Researcher: The target is the glycine cleavage system H protein of Chromobacterium violaceum: MSNIPAELKYVDSHEWLRLEADGSVTVGITAHAQELLGDIVFVELPKVGASLAKDEQAGVVESVKAASDVYCPIAGEVLAVNEELEGEPELANSDPYGDGWFFKIKPANAADLNGLMDAAAYAKEIGA

The starting nanobody, numbered sequentially, is: QVQLVESGGGLVQAGGSLRLSCAASESISSLHRIGWFRQAPGPEREFVATIRIRDGKLYYRNSVKGRFTISRDNAKNTVYLQMNNMKPEDTAVYYCAAIVFTDLELFELEYYWGQGTQVTVSS

Structure prediction before any mutation:
Amino acid sequence: MSNIPAELKYVDSHEWLRLEADGSVTVGITAHAQELLGDIVFVELPKVGASLAKDEQAGVVESVKAASDVYCPIAGEVLAVNEELEGEPELANSDPYGDGWFFKIKPANAADLNGLMDAAAYAKEIGA
Amino acid sequence: QVQLVESGGGLVQAGGSLRLSCAASESISSLHRIGWFRQAPGPEREFVATIRIRDGKLYYRNSVKGRFTISRDNAKNTVYLQMNNMKPEDTAVYYCAAIVFTDLELFELEYYWGQGTQVTVSS
């Protein structure tokens, strides 16, 4: 059974989004995504201060067998990136919803989260 | 198939410096990445430093940032790792790795490894 936290939002490209108490949104890849990728050895994160459009490529994740784009599912400005993840990419395998987060945005419109999948919808999307 | 030969390993005192070299049998200009991984007793291989060839971007593991510098000499098809302010926890077998795409539509990768060179940092 895949780990799909109930409080997050999801997209079919396998990013998760968490609305934080301060109104920022944290983005990472799901447990399902890291299972498909295998051992992650490199990540490329967006630049702090960048303005990202809906579904714009924000970065890259590379495993020992494949590379994949990481998208920003809602429009926003990059507030922070996980510098620990850049220098210790295996955090995305071991703690994808915690220390393995990728970047944080100030959303252009927080209501944009409402159009994304909840945990039940994502579970159905990946056949869990 | 690219072949890689590491050199420059050895014994160094804590606080000292060592420079590793990796000679590639073919041009490195067509690789996706080239760089260094290491393996200490216990954990699996971990990346140390790499160069993404298309744009020259450098990647460093957090524990080596500010102490190690990766560089390349395209004319010699050689990659270097300058290791300064070395610590006992840097003790490992260091491997040069060349990383290529085997399928650009699926973004599949393959790793080619050198034989490794032992680096030992005494306290």
């Amino acid at each position: 059974m895949s780990n799909i936290p109930a409080e997050l939002k999801y997209v079919d490209s396998h990013e998760w989004l968490r609305l934080e108490a301060d109104g920022s949104v944290t983005v990472g890849i799901t447990a399902h995504a890291q299972e498909l990728l295998g051992d992650i050895v490199f990540v490329e994160l967006p630049k702090v201060g960048a303005s990202l459009a809906k579904d714009e490529q924000a970065g890259v994740v590379e495993s020992v067998k494949a590379a994949s784009d990481v998208y920003c599912p809602i429009a926003g400005e990059v507030l922070a990136v996980n510098e620990e993840l850049e220098g210790e990419p295996e955090l995305a395998n071991s703690d994808p919803y915690g220390d393995g987060w990728f970047f944080k945005i100030k959303p252009a419109n927080a209501a944009d989260l409402n159009g994304l999948m909840d945990a039940a919808a994502y579970a159905k999307e990946i056949g869990a | 198939q690219v072949q890689l030969v590491e050199s420059g390993g050895g014994l160094v005192q804590a606080g000292g410096s060592l420079r590793l070299s990796c000679a590639a049998s073919e041009s490195i200009s067509s690789l996706h990445r080239i760089g260094w991984f290491r393996q200490a007793p216990g954990p699996e291989r971990e990346f140390v430093a790499t160069i993404r060839i298309r744009d020259g971007k450098l990647y460093y593991r957090n524990s080596v940032k500010g102490r190690f510098t990766i560089s390349r000499d395209n004319a010699k098809n050689t990659v270097y790792l300058q290791m300064n302010n070395m610590k006992p926890e840097d003790t490992a077998v260091y491997y040069c790795a060349a990383i290529v795409f085997t399928d650009l539509e699926l973004f599949e990768l393959e790793y080619y490894w050198g034989q490794g060179t032992q680096v030992t940092v005494s306290s």

Modeller: All structures and changes in binding here are computed, with no measurement to confirm them.

Researcher: In the binder's CDR2, Arg52 forms a salt bridge with target Glu44, and Tyr59 grazes target Val43. After R52Y and Y59G, does the binder attach better?

Modeller: No, it is predicted to attach far less well, with no reliable pose. Losing a charge pair and an aromatic side chain together may be too costly.

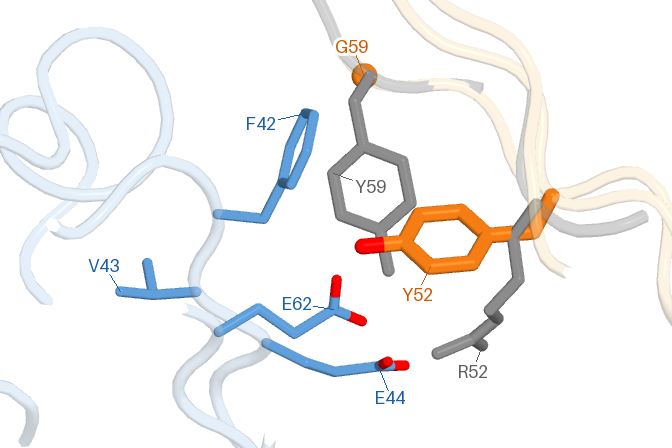
R52Y and Y59G, overlaid on the parent pose near target Phe42, Val43 and Glu44, with old side chains gray, new ones orange and target residues blue. In every panel, a dashed line is a polar contact in that particular model; the description keeps to bonds found in a majority of the models.

Researcher: Binder Arg33, in CDR1, lies against target Phe42 and pairs with Glu62, while Ile99 in CDR3 brushes Phe42. Do R33W and I99P make the binder stickier?

Modeller: No, much less sticky in the prediction, and its placement is uncertain. Tryptophan cannot replace the charge, and proline may distort CDR3.

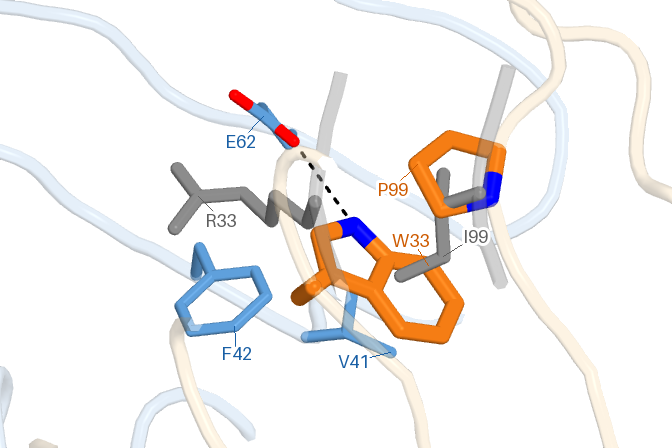
R33W and I99P near target Val41, Phe42 and Glu62.

Researcher: R52Q and Y59A replace the binder's bridge to target Glu44 and its light touch on Val43. Does this variant lose affinity?

Modeller: Yes, the predicted loss is large. Ala59 rests against target Phe42 and Gln52 skims it, which apparently cannot make up for the missing bridge.

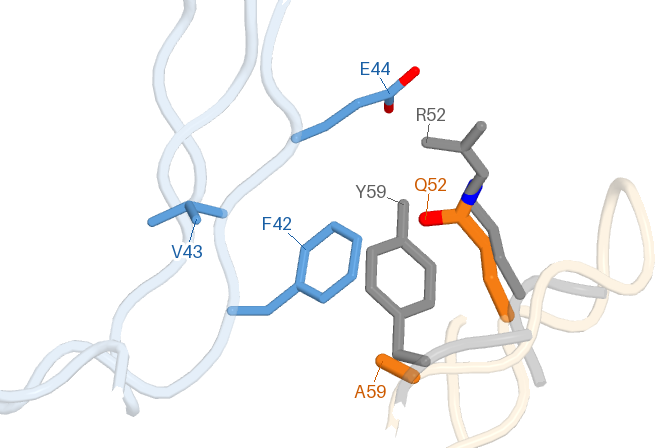
R52Q and Y59A near target Phe42, Val43 and Glu44.

Researcher: Binder Arg33 meets target Phe42 and Glu62, and Tyr111 in CDR3 covers target Val64. Is attachment better after R33K and Y111H?

Modeller: No, it is computed to be far worse, without a dependable pose. The charge survives, so arginine's shape or tyrosine's larger ring may matter.

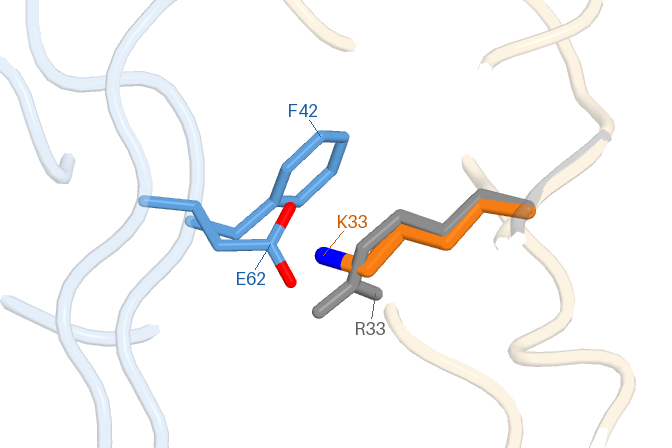
R33K, overlaid on the parent pose near target Phe42 and Glu62.

Researcher: In the binder's CDR3, Thr102 has no lasting contact, while Phe107 packs against target Ala67 and shares a backbone hydrogen bond with it. Do T102V and F107R add stickiness?

Modeller: Yes, the prediction is much stickier, and this becomes the parent sequence. Arg107 keeps both contacts and gains a salt bridge to target Asp69, while binder Lys57 pairs with target Glu86. Matching the acidic surface probably helps, though Val102, still without steady contact, could contribute indirectly.

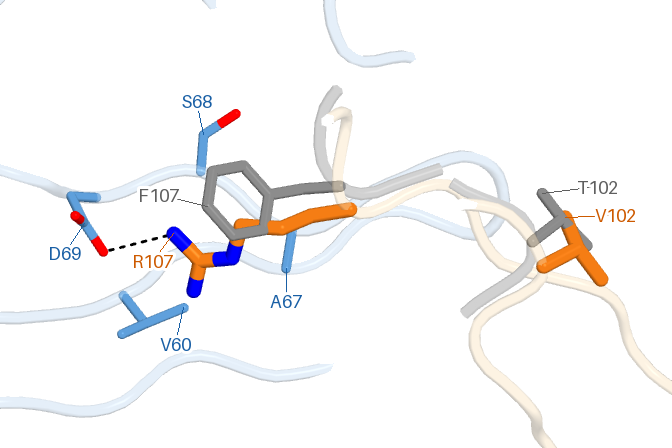
F107R and T102V, with target Ala67, Ser68 and Asp69.

Researcher: Also in CDR3, binder Leu106 grazes target Ala66. Leu109 nestles against target Glu62, Lys65 and Ala66, bonding backbone to backbone with Lys65. Do L106I and L109Y cost affinity?

Modeller: Yes, a great deal by prediction, and no convincing pose emerges. Tyrosine may fit poorly where leucine sits.

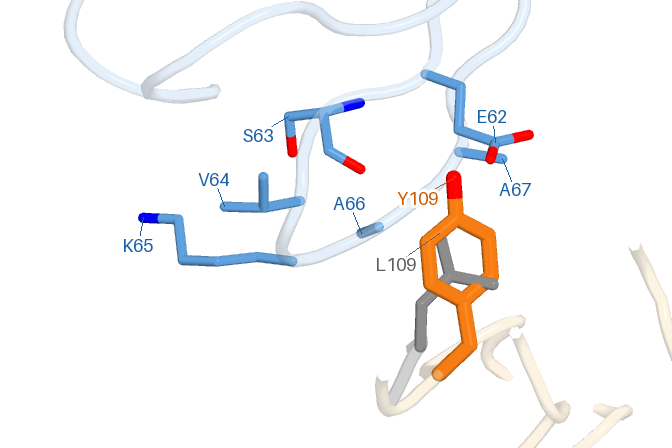
L109Y, overlaid on the parent pose near target Glu62, Lys65 and Ala66.

Researcher: Binder Arg52 pairs with target Glu44, and Tyr59 now leans on target Phe42. Does the binder attach better with R52D and Y59Q?

Modeller: No, it is expected to attach less well. Gln59 keeps the Phe42 contact and hydrogen-bonds to the target's Glu86 backbone, but Asp52 finds no partner, plausibly because Glu44 shares its charge. Binder Phe47 and Thr50 also leave Phe42.

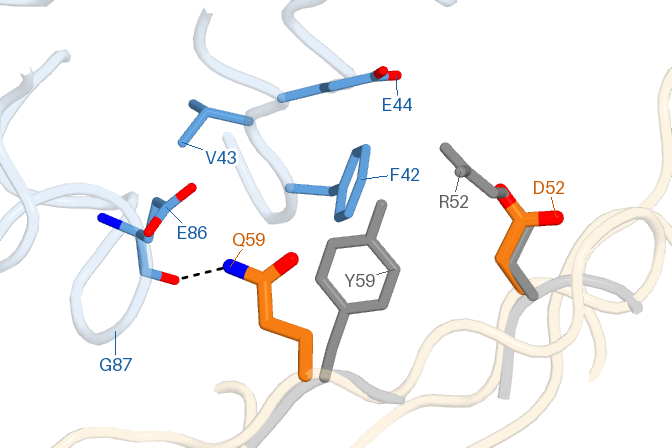
R52D and Y59Q near target Phe42, Glu44 and Glu86.

Researcher: Binder Tyr59 touches target Phe42, and Leu109 bonds to the target's Lys65 backbone. Do Y59F and L109P give a stickier binder?

Modeller: No, a far less sticky one, as modelled. The pose shifts, Phe59 loses steady contact, and Pro109 touches only target Ala66. Proline has no backbone NH to donate, which may explain the lost bond.

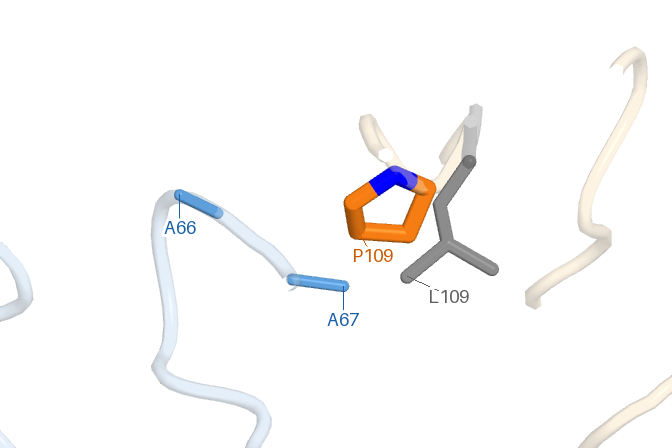
L109P near target Ala66 and Ala67, with the old binder overlaid on the new pose.

Researcher: Binder Lys57 in CDR2 pairs with target Glu86, and Leu109 contacts target Glu62, Lys65 and Ala66. Is affinity lost with K57R and L109E?

Modeller: Yes, predicted affinity drops sharply, and the pose is unresolved. Arg57 keeps the charge, so an acid beside target Glu62 is the likelier problem.

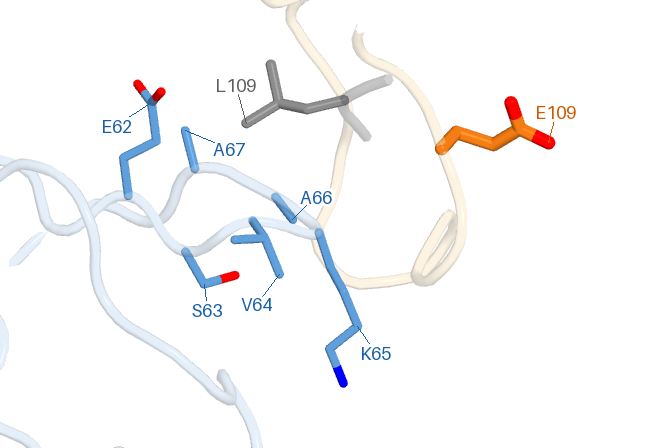
L109E, overlaid on the parent pose near target Glu62, Lys65 and Ala66.

Researcher: In CDR3, binder Ile99 brushes target Phe42, and Phe101 rests on target Ala67. Do I99E and F101L improve attachment?

Modeller: No, the computed attachment is much poorer. Glu99 sits near target Glu62, probably repelling it, and Leu101 has no stable contact. Binder Phe47 and Thr50 slip off Phe42.

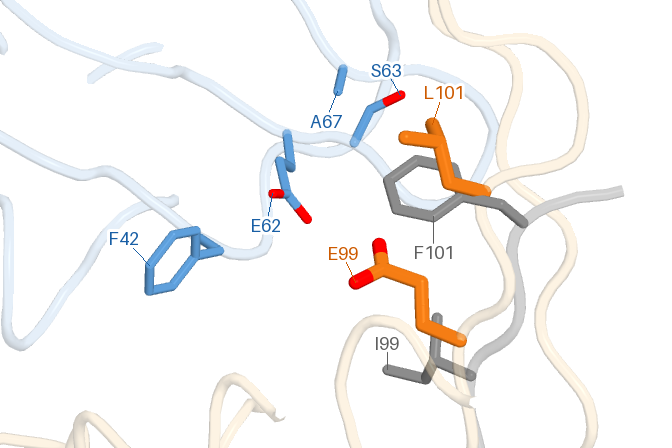
I99E and F101L near target Phe42, Glu62 and Ala67.

Researcher: Binder Arg107 engages target Ala67 and Asp69, and Tyr111 covers target Val64. Is the binder stickier with R107K and Y111W?

Modeller: No, it is predicted to be less sticky. Lys107 keeps arginine's contacts, and Trp111 adds packing on target Val41 and a bond to the Val64 backbone. However, binder Phe37 loses Val41 and Leu109 loses target Glu62, so the larger ring may displace its neighbors.

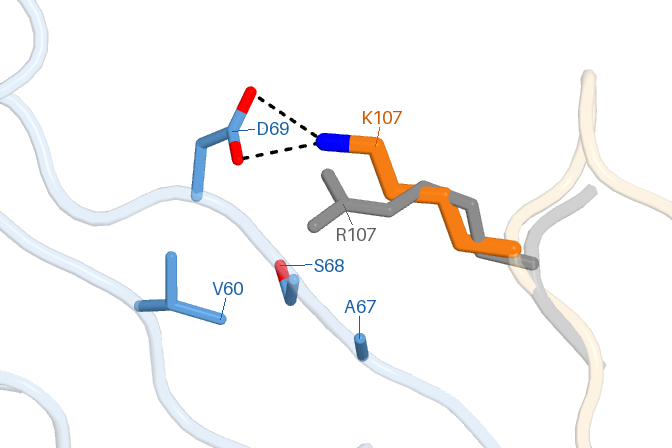
R107K near target Ala67 and Asp69.

Researcher: Binder Thr50, in CDR2, sits against target Phe42, and Phe101 against target Ala67. Does the T50N and F101L variant lose affinity?

Modeller: Yes, the modelled loss is large. Asn50 hardly reaches Phe42, perhaps being too polar, and Leu101 again makes no steady contact.

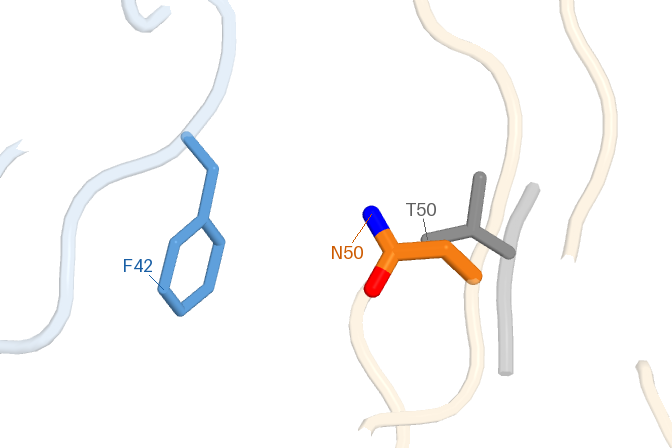
T50N beside target Phe42.

Researcher: Binder Arg33 lies on target Phe42 and now bridges both Glu44 and Glu62, while Arg54 in CDR2 skims Glu44. After R33N and R54S, is attachment better?

Modeller: No, it is expected to be far worse. Asn33 only grazes Glu62, and Ser54 has no regular partner. Removing two positive charges likely suits this acidic patch poorly.

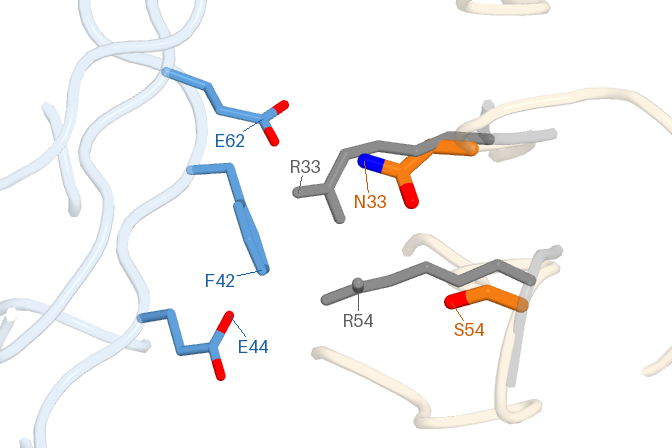
R33N and R54S near target Phe42, Glu44 and Glu62.

Researcher: Binder Thr50 and Tyr59 both press on target Phe42. Do T50V and Y59D make the binder stickier?

Modeller: Yes, it is predicted to be stickier, and becomes the parent sequence. Both new residues touch Phe42, although binder Lys57 loses its bridge to target Glu86. Valine may suit the ring better than polar threonine, but the contacts leave the gain unexplained.

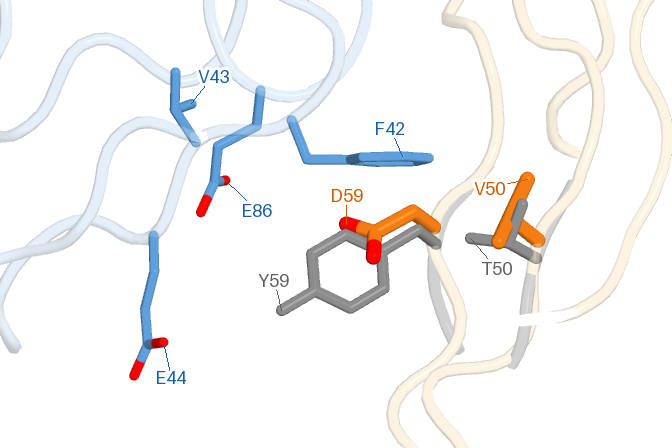
T50V and Y59D near target Phe42, Glu44 and Glu86.

Researcher: Binder Arg52 pairs with target Glu44, and Asp59 touches target Phe42. Do R52K and D59F lower affinity?

Modeller: No, predicted affinity rises, making this the parent sequence. Lys52 keeps the bridge and also packs along Glu44, Phe59 covers Phe42 and Glu44, and binder Lys57 regains target Glu86. Better packing and one less acid probably help, though neither edit is isolated.

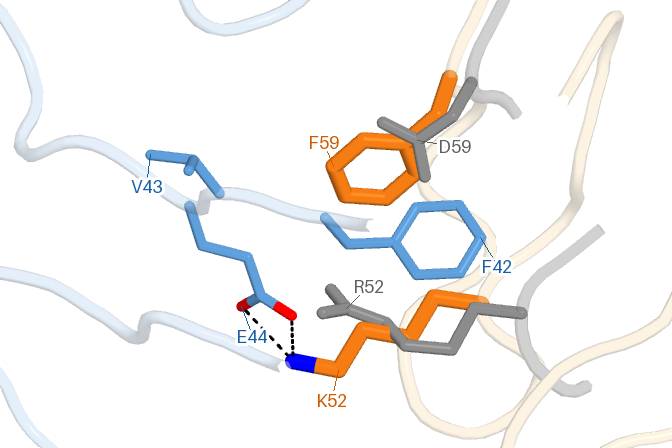
R52K and D59F near target Phe42, Val43 and Glu44.

Researcher: Binder Arg33 bridges target Glu44 and Glu62 while packing against Phe42 and Glu62, and Phe59 covers Phe42 and Glu44. Does it attach better after R33K and F59L?

Modeller: No, less well in the prediction. Lys33 keeps both bridges but stops packing on Glu62, and Leu59 scarcely reaches Phe42. Charge alone seems insufficient without close packing.

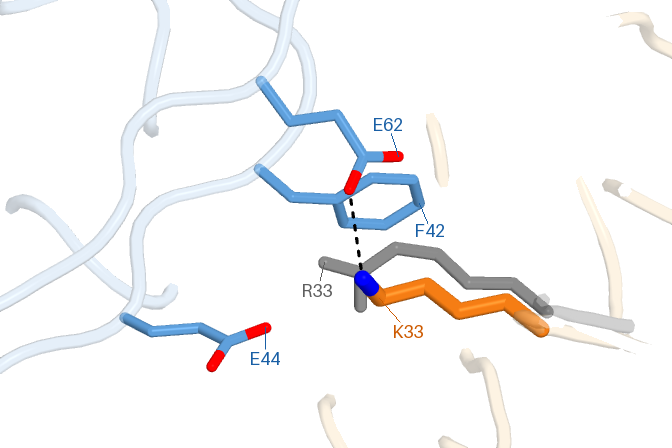
R33K near target Phe42, Glu44 and Glu62.

Researcher: Binder Leu106 brushes target Ala66 and Ala67, and Tyr111 covers target Val64. Do L106T and Y111M increase stickiness?

Modeller: No, computed stickiness falls. Met111 still meets Val64, but Thr106 loses touch and binder Phe59 leaves target Phe42. Reduced nonpolar contact may be responsible.

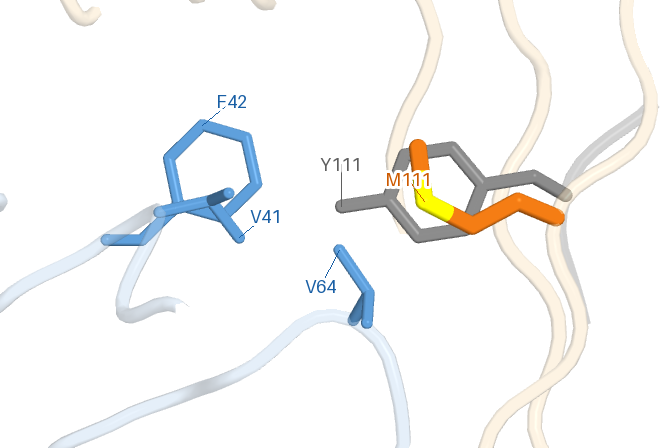
Y111M near target Val41, Phe42 and Val64.

Researcher: Binder Phe59 lies across target Phe42 and Glu44, with Tyr111 on target Val64. Do F59Y and Y111L give up affinity?

Modeller: Yes, affinity is predicted to fall. Leu111 retains Val64, while Tyr59 moves over to target Glu86. Leaving Phe42 may be the cost, or losing the ring at 111.

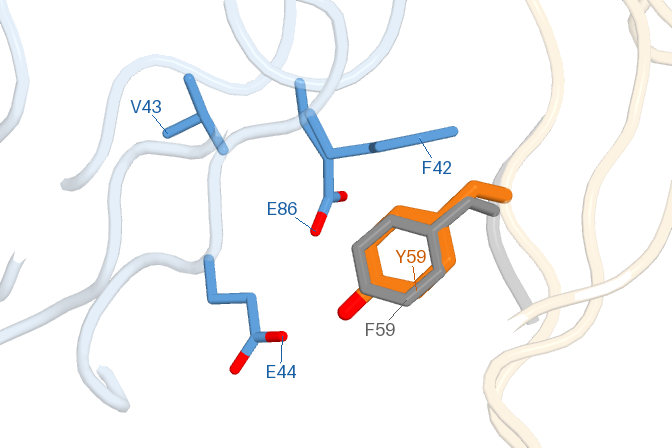
F59Y near target Phe42, Glu44 and Glu86.

Researcher: Which design is best overall?

Modeller: The one carrying T50V, R52K, Y59F, T102V and F107R relative to the start. It is predicted to bind far better, with a confidently modelled interface: QVQLVESGGGLVQAGGSLRLSCAASESISSLHRIGWFRQAPGPEREFVAVIKIRDGKLFYRNSVKGRFTISRDNAKNTVYLQMNNMKPEDTAVYYCAAIVFVDLELRELEYYWGQGTQVTVSS

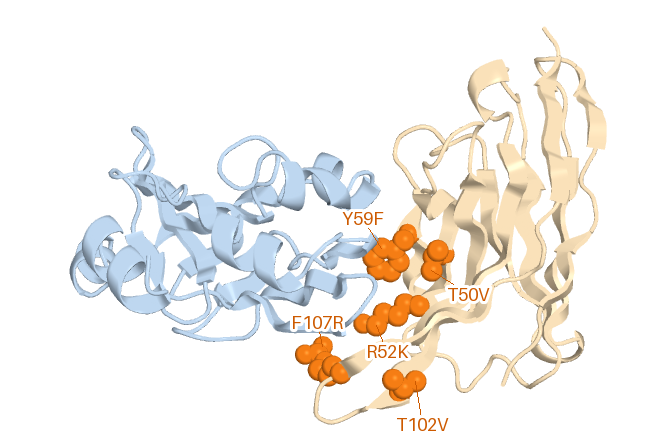
The final complex, with the target pale blue, the binder pale orange and changed side chains as orange spheres.

Researcher: What does this target want from a binder?

Modeller: The predictions favor a nonpolar cluster around target Phe42, made of binder Phe37, Phe47, Val50, Phe59 and Ile99. Around it they favor positive side chains facing the target's acids: Arg33 to Glu44 and Glu62, Lys52 to Glu44, Lys57 to Glu86, Arg61 to Glu90 and Arg107 to Asp69.

Binder Asn62, Arg107 and Leu109 bond to the target's backbone at Gly87, Ala67 and Lys65, respectively, and Tyr111 covers target Val64. Every variant replacing binder Arg33, Phe101, Leu109 or Tyr111 is predicted to bind worse, although edits always come in pairs, so individual blame is uncertain. The predictions argue against removing the positive charge at binder position 33 or 52, putting proline at 99 or 109, or placing acids beside target Glu62.